# Nanobody mutants against a Symmachiella BON domain protein

Target, a BON domain protein from Symmachiella: MPGLVREDRKRNRLNSRDAEIEESVLENLRATSISFGESIACQCQDGRLVLTGTLPSYYHKQLAQEIAGQVEGVRVVINQIQVDFAKSSRPR

Starting nanobody (both chains numbered sequentially): EVQLVESGGGLVQAGESLRLSCAASGSTSNILLWGWYRQPPGKQREGVAAIFKSDTAIYAESVKGRFAISKANAKNTVYLQMNSLRPEDTAVYYCKVLRNAKGYWGQGTQVTVSS

Co-folded model of the target and the binder:
Amino acid sequence: MPGLVREDRKRNRLNSRDAEIEESVLENLRATSISFGESIACQCQDGRLVLTGTLPSYYHKQLAQEIAGQVEGVRVVINQIQVDFAKSSRPR
Amino acid sequence: EVQLVESGGGLVQAGESLRLSCAASGSTSNILLWGWYRQPPGKQREGVAAIFKSDTAIYAESVKGRFAISKANAKNTVYLQMNSLRPEDTAVYYCKVLRNAKGYWGQGTQVTVSS
């Protein structure tokens, strides 16, 4: 039983590290823009961070990618965010 | 805590240039990015340019090729060189920094471009 509990803690620590990376990325995104926090999801596996969601411009998509890439533990960013100009709060 | 002071705004004619400055003071270690935003009259604030600790710079499509962001790390200062200004660039320009997962804003500087 102790070895099984230790194995569970080891797996939990690895998953916890990915979860900590996800939380740090989302914190930085929210601090940049509330709409990032509402529009972007991320999933991290072994430092491989996938960004998903919809943003109103290429600028926003690129900004989100660069912010995520600066977080310690992120080895690669896979940017799957879609750009949809209809989500702009000020359409022209 | 970070304090930001923008300067360099003013009234100019279309086609002219301005250079904005933003000086940071206080706890300035671990700044992840410096950004310029603008709020045109009657519109929501929009991103203009950002420069990262890595010196990577990104730009809104509407200003690419006309604006250039740069930083002087020794002065904790970021600049926005604005060339070929147009009336639609008229806005209050704000500096923002992201430090330790917190955003800090300056008070803004008015840029007015007349035809």

All structures and effects described here come from a structural model and are plausible but untested predictions.

## Ser54Asn, Tyr59Phe, Leu98Ala and Arg99Gln

The first mutant put asparagine in place of the binder's Ser54, phenylalanine in place of Tyr59, alanine in place of Leu98 and glutamine in place of Arg99. Predicted binding was improved, making it the current lead.

In CDR3, Leu98 had rested against the target's Asn28 and Ala31, whereas alanine reached only Ala31. Position 99 made no lasting contact either way, and CDR2 positions 54 and 59 stayed peripheral. The binder's Ile58 gained contact with the target's Glu66, but no single swap could be credited.

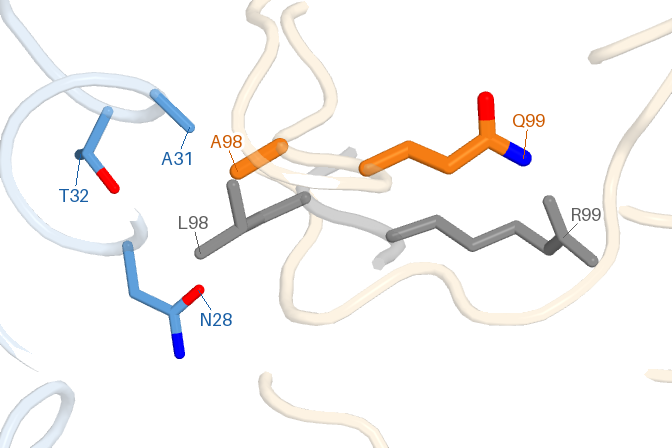
Leu98Ala and Arg99Gln near the target's Asn28, Ala31 and Thr32, with old side chains gray, new ones orange and target residues blue. Dashes in these pictures mark polar contacts in a single prediction; the description keeps to bonds found in a majority of the models.

## Ala101Trp

With tryptophan in place of Ala101 in CDR3, the mutant was inferior by the score. The indole kept alanine's contact with the target's Glu27 and added Asn28, while the binder's Ala60 met the target's Tyr59. A large ring may have been a poor partner for these polar helix residues, despite the added contact.

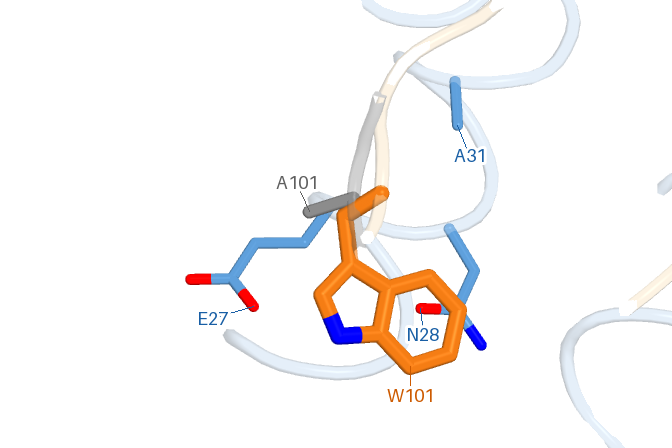
Ala101Trp beside the target's Glu27, Asn28 and Ala31.

## Ala50Met

Methionine in place of Ala50 in CDR2 greatly reduced predicted binding. Alanine had only grazed the target's Tyr59 and Leu63, while methionine pressed against Leu63. Such a hydrophobic pairing is usually favorable, so the longer side chain probably crowded a spot with little room.

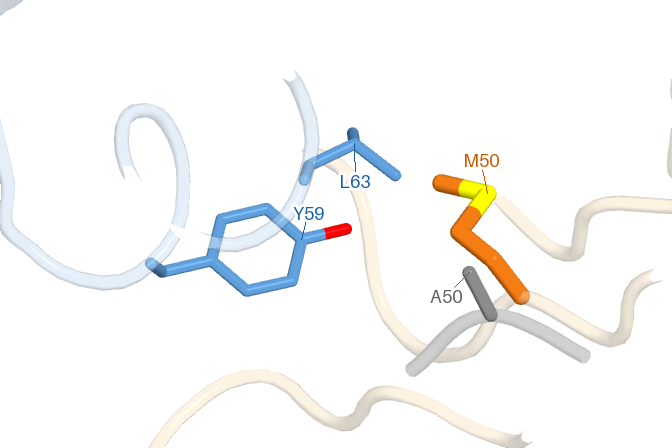
Ala50Met with the target's Tyr59 and Leu63.

## Ala50Pro, Phe52Arg, Phe59Ile and Ala98Gly

This mutant carried proline in place of Ala50, arginine in place of Phe52, isoleucine in place of Phe59 and glycine in place of Ala98. By the model, it was far less likely to bind, and it could not be placed reliably on the target.

Phe52 had covered the target's Leu63, Glu66, Ile67 and Gln70, a partly hydrophobic helix face. Arginine may have fitted there poorly, or proline may have distorted the CDR2 strand.

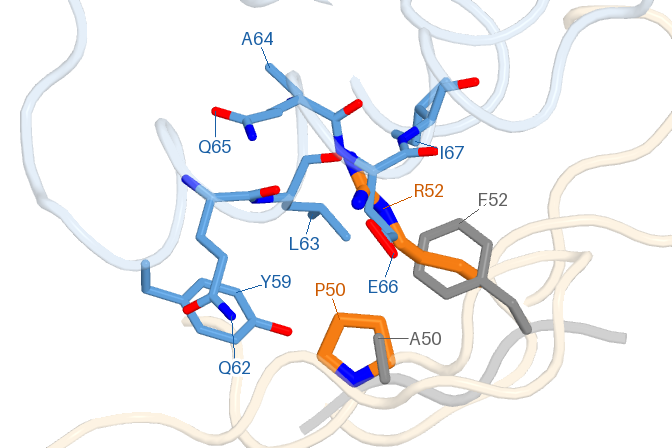
Phe52Arg and Ala50Pro laid onto the earlier design's pose, near the target's Tyr59, Leu63, Glu66 and Ile67.

## Lys102Gly

Glycine in place of Lys102 in CDR3 improved predicted binding, and this mutant became the current lead. Lysine had merely brushed the target's Ala31, but glycine formed a main-chain hydrogen bond with the backbone of the target's Arg30. Glycine's flexibility probably let the loop approach the helix more closely.

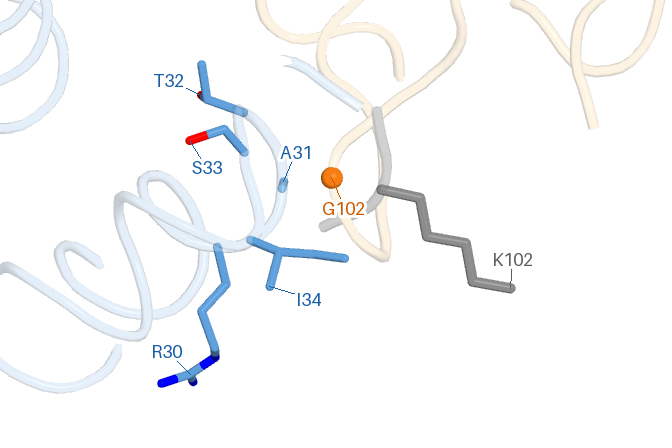
Lys102Gly, with the old binder laid onto the new pose, beside target residues Arg30 to Ile34.

## Leu32Phe, Phe52Ser, Ala98Ser and Gly102Arg

Next came phenylalanine in place of Leu32, serine in place of both Phe52 and Ala98, and arginine in place of Gly102. Predicted binding was essentially unchanged, and the current lead stood.

In CDR1, Phe32 extended leucine's contact with the target's Asn28 to Ala31, Ile67 and Gln70. Ser52 traded broad packing for a hydrogen bond to the target's Glu66, and Ser98 bonded to the target's Thr32. Arg102 lost the backbone bond to the target's Arg30. Gains and losses apparently cancelled, with the new ring at 32 perhaps compensating for the one removed at 52.

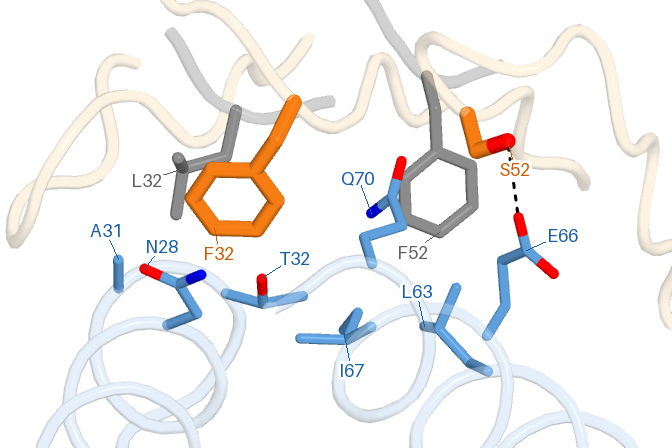
Phe52Ser and Leu32Phe with the target's Asn28, Ala31, Leu63, Glu66, Ile67 and Gln70.

## Gly103Pro

Proline in place of Gly103 in CDR3 was superior by the score and gave the new current lead. Glycine had hydrogen-bonded to the backbone of the target's Ala31. Proline, which has no amide hydrogen to donate, instead laid its ring against Ala31 and Thr32.

The binder's Leu33 also reached the target's Thr32, and its Asn100 reached the target's Glu27, although Gly102 no longer bonded to Arg30 on the target. Snug packing and a stiffer loop plausibly outweighed the lost bonds.

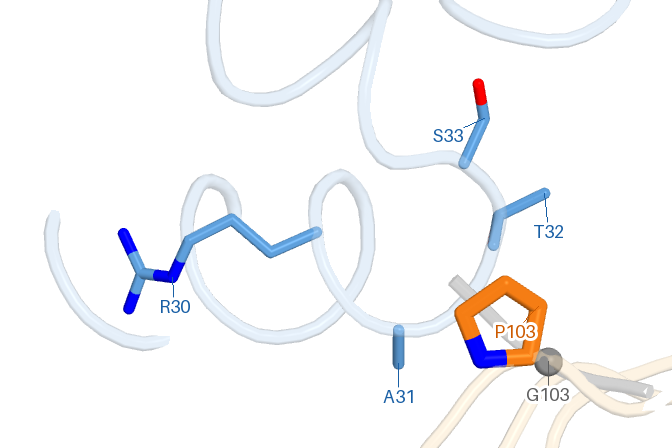
Gly103Pro beside the target's Arg30, Ala31, Thr32 and Ser33.

## Lys53Asn, Thr56Val, Ile58Leu and Ala98Leu

The swaps here were asparagine in place of Lys53, valine in place of Thr56, and leucine in place of both Ile58 and Ala98. Predicted binding fell sharply, and the model found no trustworthy arrangement of the complex.

In CDR2, Lys53 had made no lasting contact, Thr56 had touched the target's Glu66, and Ile58 had fitted against the target's Tyr59, Gln62, Leu63 and Glu66. Leucine's different branching may have spoiled that fit, or Leu98 may have crowded the target's Thr32.

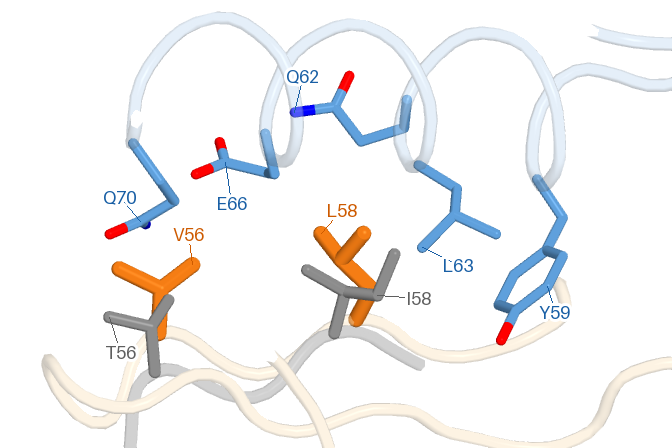
Ile58Leu and Thr56Val with the target's Tyr59, Gln62, Leu63, Glu66 and Gln70.

## Leu32Gly, Phe52Ile, Gln99Phe and Pro103Leu

A mutant with glycine in place of Leu32, isoleucine in place of Phe52, phenylalanine in place of Gln99 and leucine in place of Pro103 was far inferior by the score.

Gly32 let go of the target's Asn28, and Ile52 kept the target's Glu66 and Ile67 but lost Leu63 and Gln70. Phe99 lacked glutamine's backbone bond to the target's Ala31, while Leu103 shifted toward the target's Ser33 and Ile34. Contact thinned across all the CDRs, which probably explained the decline.

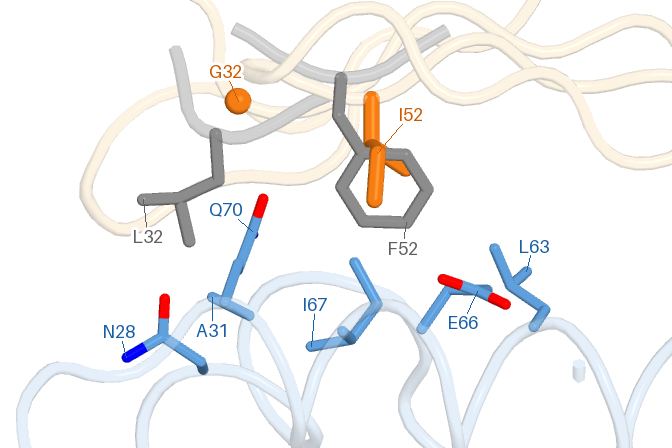
Phe52Ile and Leu32Gly with the target's Asn28, Leu63, Glu66, Ile67 and Gln70.

## Phe52Tyr, Thr56Ser, Ile58Gln and Ala98Phe

Tyrosine went in place of Phe52, serine in place of Thr56, glutamine in place of Ile58 and phenylalanine in place of Ala98. The model judged this mutant much less likely to bind and gave it no dependable position.

The CDR2 swaps all added polarity to the surface that had met the target's helix around Leu63 and Glu66, and burying unpaired polar groups is costly. A bulky ring beside the target's Thr32 was another possible cause.

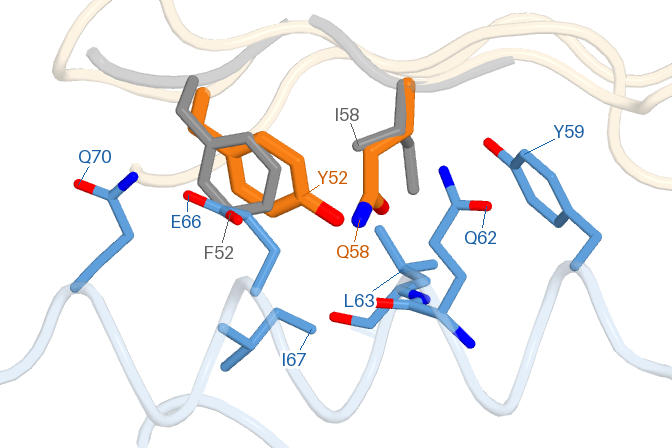
Phe52Tyr and Ile58Gln laid onto the earlier design's pose, near the target's Tyr59, Gln62, Leu63, Glu66, Ile67 and Gln70.

## Gly102Leu

Predicted binding was greatly reduced by leucine in place of Gly102. Both residues only skimmed the target's Ala31, so direct contact explained little. Elsewhere, the binder's Lys96 and Ala98 gained packing, but its Leu33, Gln44 and Ala50 lost their respective contacts with the target's Thr32, Ser88 and Tyr59. Next to Pro103, the loop may have needed a backbone shape that glycine adopts more easily.

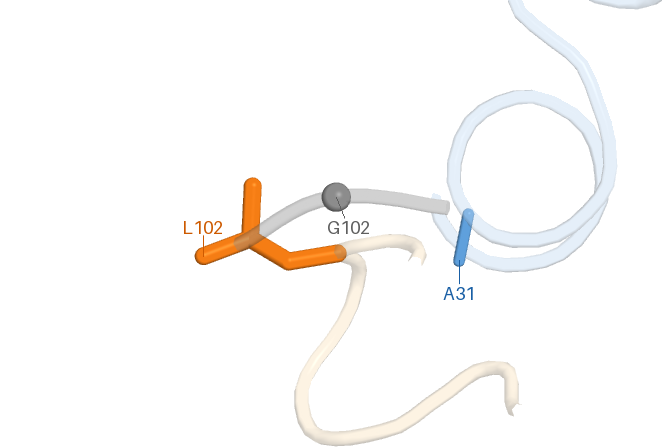
Gly102Leu beside the target's Ala31.

## Asn100Gly

Glycine in place of Asn100 in CDR3 left predicted binding about the same, so the current lead was kept. Asparagine's contact with the target's Glu27 disappeared, as did the backbone bond from the binder's Gln99 to the target's Ala31. Neither seemed essential.

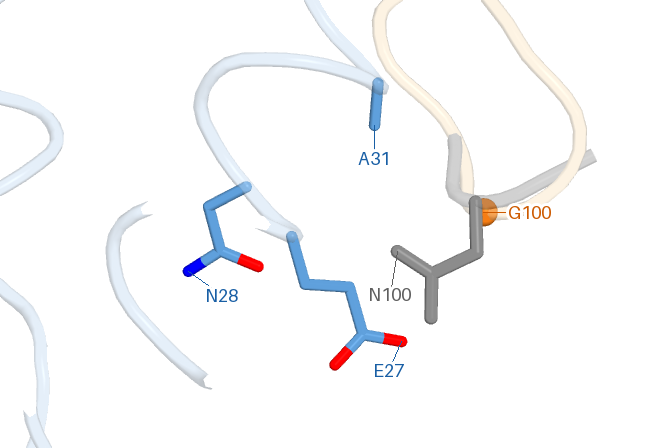
Asn100Gly near the target's Glu27, Asn28 and Ala31.

## Phe52Met, Phe59Tyr, Asn100Gly and Pro103Gly

This mutant combined methionine in place of Phe52, tyrosine in place of Phe59, and glycine in place of both Asn100 and Pro103. It was markedly inferior by the score.

Met52 still met the target's Glu66 and Gln70 but missed the hydrophobic Leu63 and Ile67, and Gly103 gave up proline's packing on the target's Ala31 and Thr32. These losses were the likeliest causes, since Gly100 alone had been neutral and position 59 remained peripheral.

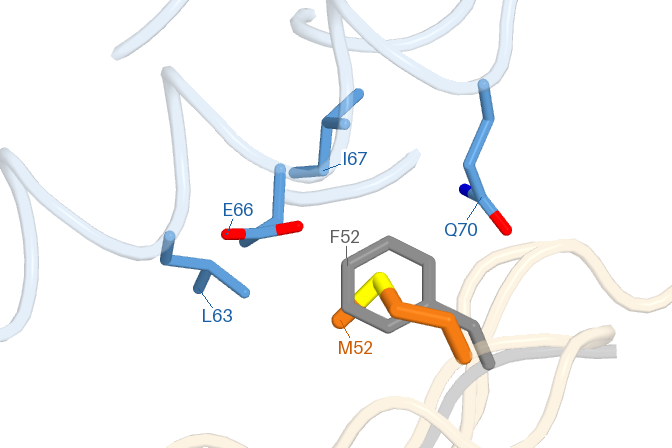
Phe52Met with the target's Leu63, Glu66, Ile67 and Gln70.

## Ala101Thr

With threonine in place of Ala101, predicted binding barely moved, and the swap was not kept. In this version of the loop, neither residue stayed in contact with the target. The binder's Gln99 and Asn100 lost their contacts with the target's Ala31 and Glu27, again at little apparent cost.

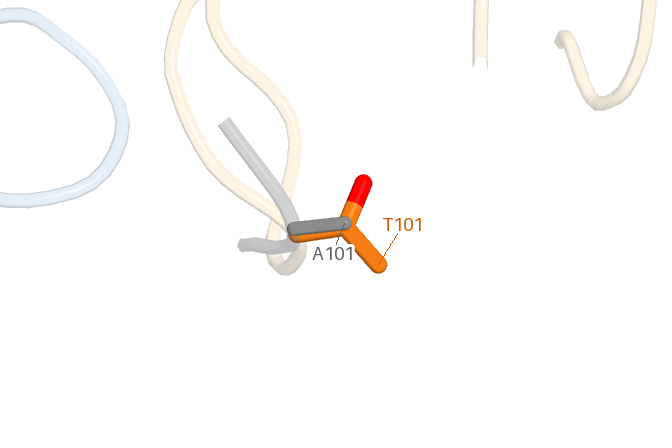
Ala101Thr, with no target residue close enough to be drawn.

## Leu32Val, Thr56Val, Phe59Tyr and Asn100Asp

Valine in place of both Leu32 and Thr56, tyrosine in place of Phe59 and aspartate in place of Asn100 made a mutant less likely to bind, by the model.

The valines preserved contact with the target's Asn28 and Glu66, but Asp100 drew away from the target's Glu27, possibly through repulsion between like charges. The binder's Leu33 and Gln44 also lost the target's Thr32 and Ser88, so the cause could not be isolated.

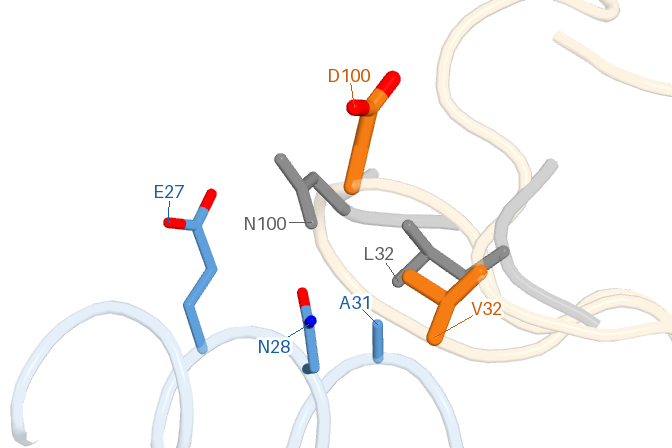
Asn100Asp and Leu32Val near the target's Glu27, Asn28 and Ala31.

## Leu32Ile, Leu33Val, Ala50Gly and Phe59Ser

Isoleucine in place of Leu32, valine in place of Leu33, glycine in place of Ala50 and serine in place of Phe59 together reduced predicted binding.

Ile32 still touched the target's Asn28, Gly50 kept the backbone bond to the target's Tyr59, and Ser59 stayed at the margin. The clearest change was at 33, where leucine had spanned the target's Thr32 and Ile67. Valine was probably too short to do so, though it was not tested alone.

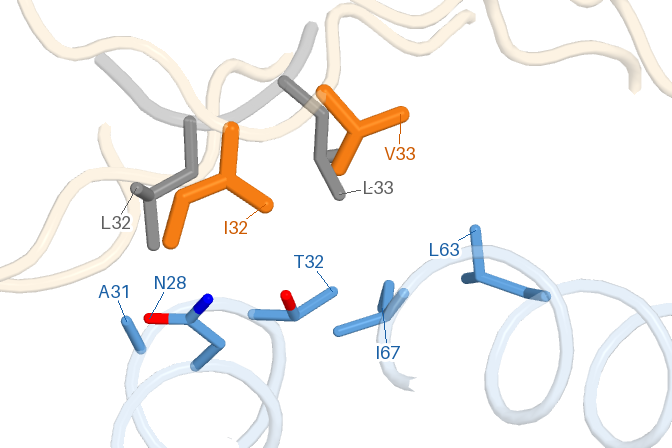
Leu32Ile and Leu33Val with the target's Asn28, Ala31, Thr32, Leu63 and Ile67.

## What this target wants from a binder

The best design was the Gly103Pro mutant, which carried Asn54, Phe59, Ala98, Gln99, Gly102 and Pro103. It was far superior to the starting nanobody by the score, and its interface was modelled with confidence.

Final sequence: EVQLVESGGGLVQAGESLRLSCAASGSTSNILLWGWYRQPPGKQREGVAAIFKNDTAIFAESVKGRFAISKANAKNTVYLQMNSLRPEDTAVYYCKVAQNAGPYWGQGTQVTVSS

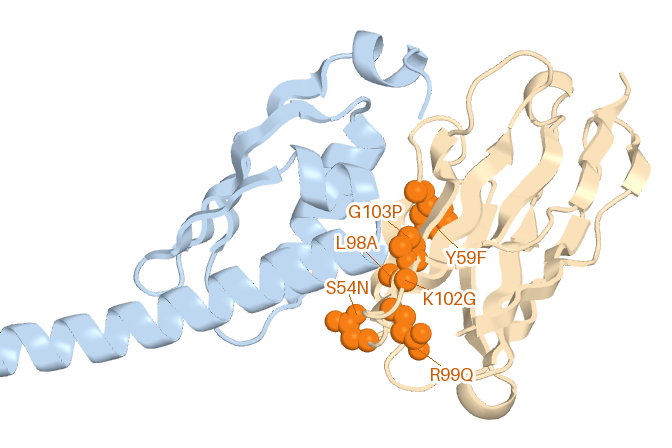
The final complex, with the target pale blue, the binder pale orange and side chains that differ from the start as orange spheres.

The predictions favored hydrophobic cover for the target's helix from Tyr59 to Gln70, supplied by the binder's Phe52 and Ile58, with Leu33 bridging from Ile67 to Thr32. These positions were changed only in combination, and serine at 52 was tolerated in a mutant that also had Phe32. Around them, the binder's Thr56 met the target's Glu66, Asn54 bonded to its Gln70, and the backbone at 49 and 50 bonded to its Tyr59. Framework Gln44 lay against the target's Ser88 and Ser89.

At the target's Ala31 and Thr32, the predictions favored a compact CDR3, with a small residue at 98, glycine at 102, proline at 103, and Lys96 bonding to the target's backbone. Positions 100 and 101 tolerated modest changes. The clearest swaps to avoid were methionine at 50, tryptophan at 101 and leucine at 102, each of which added bulk and reduced predicted binding on its own.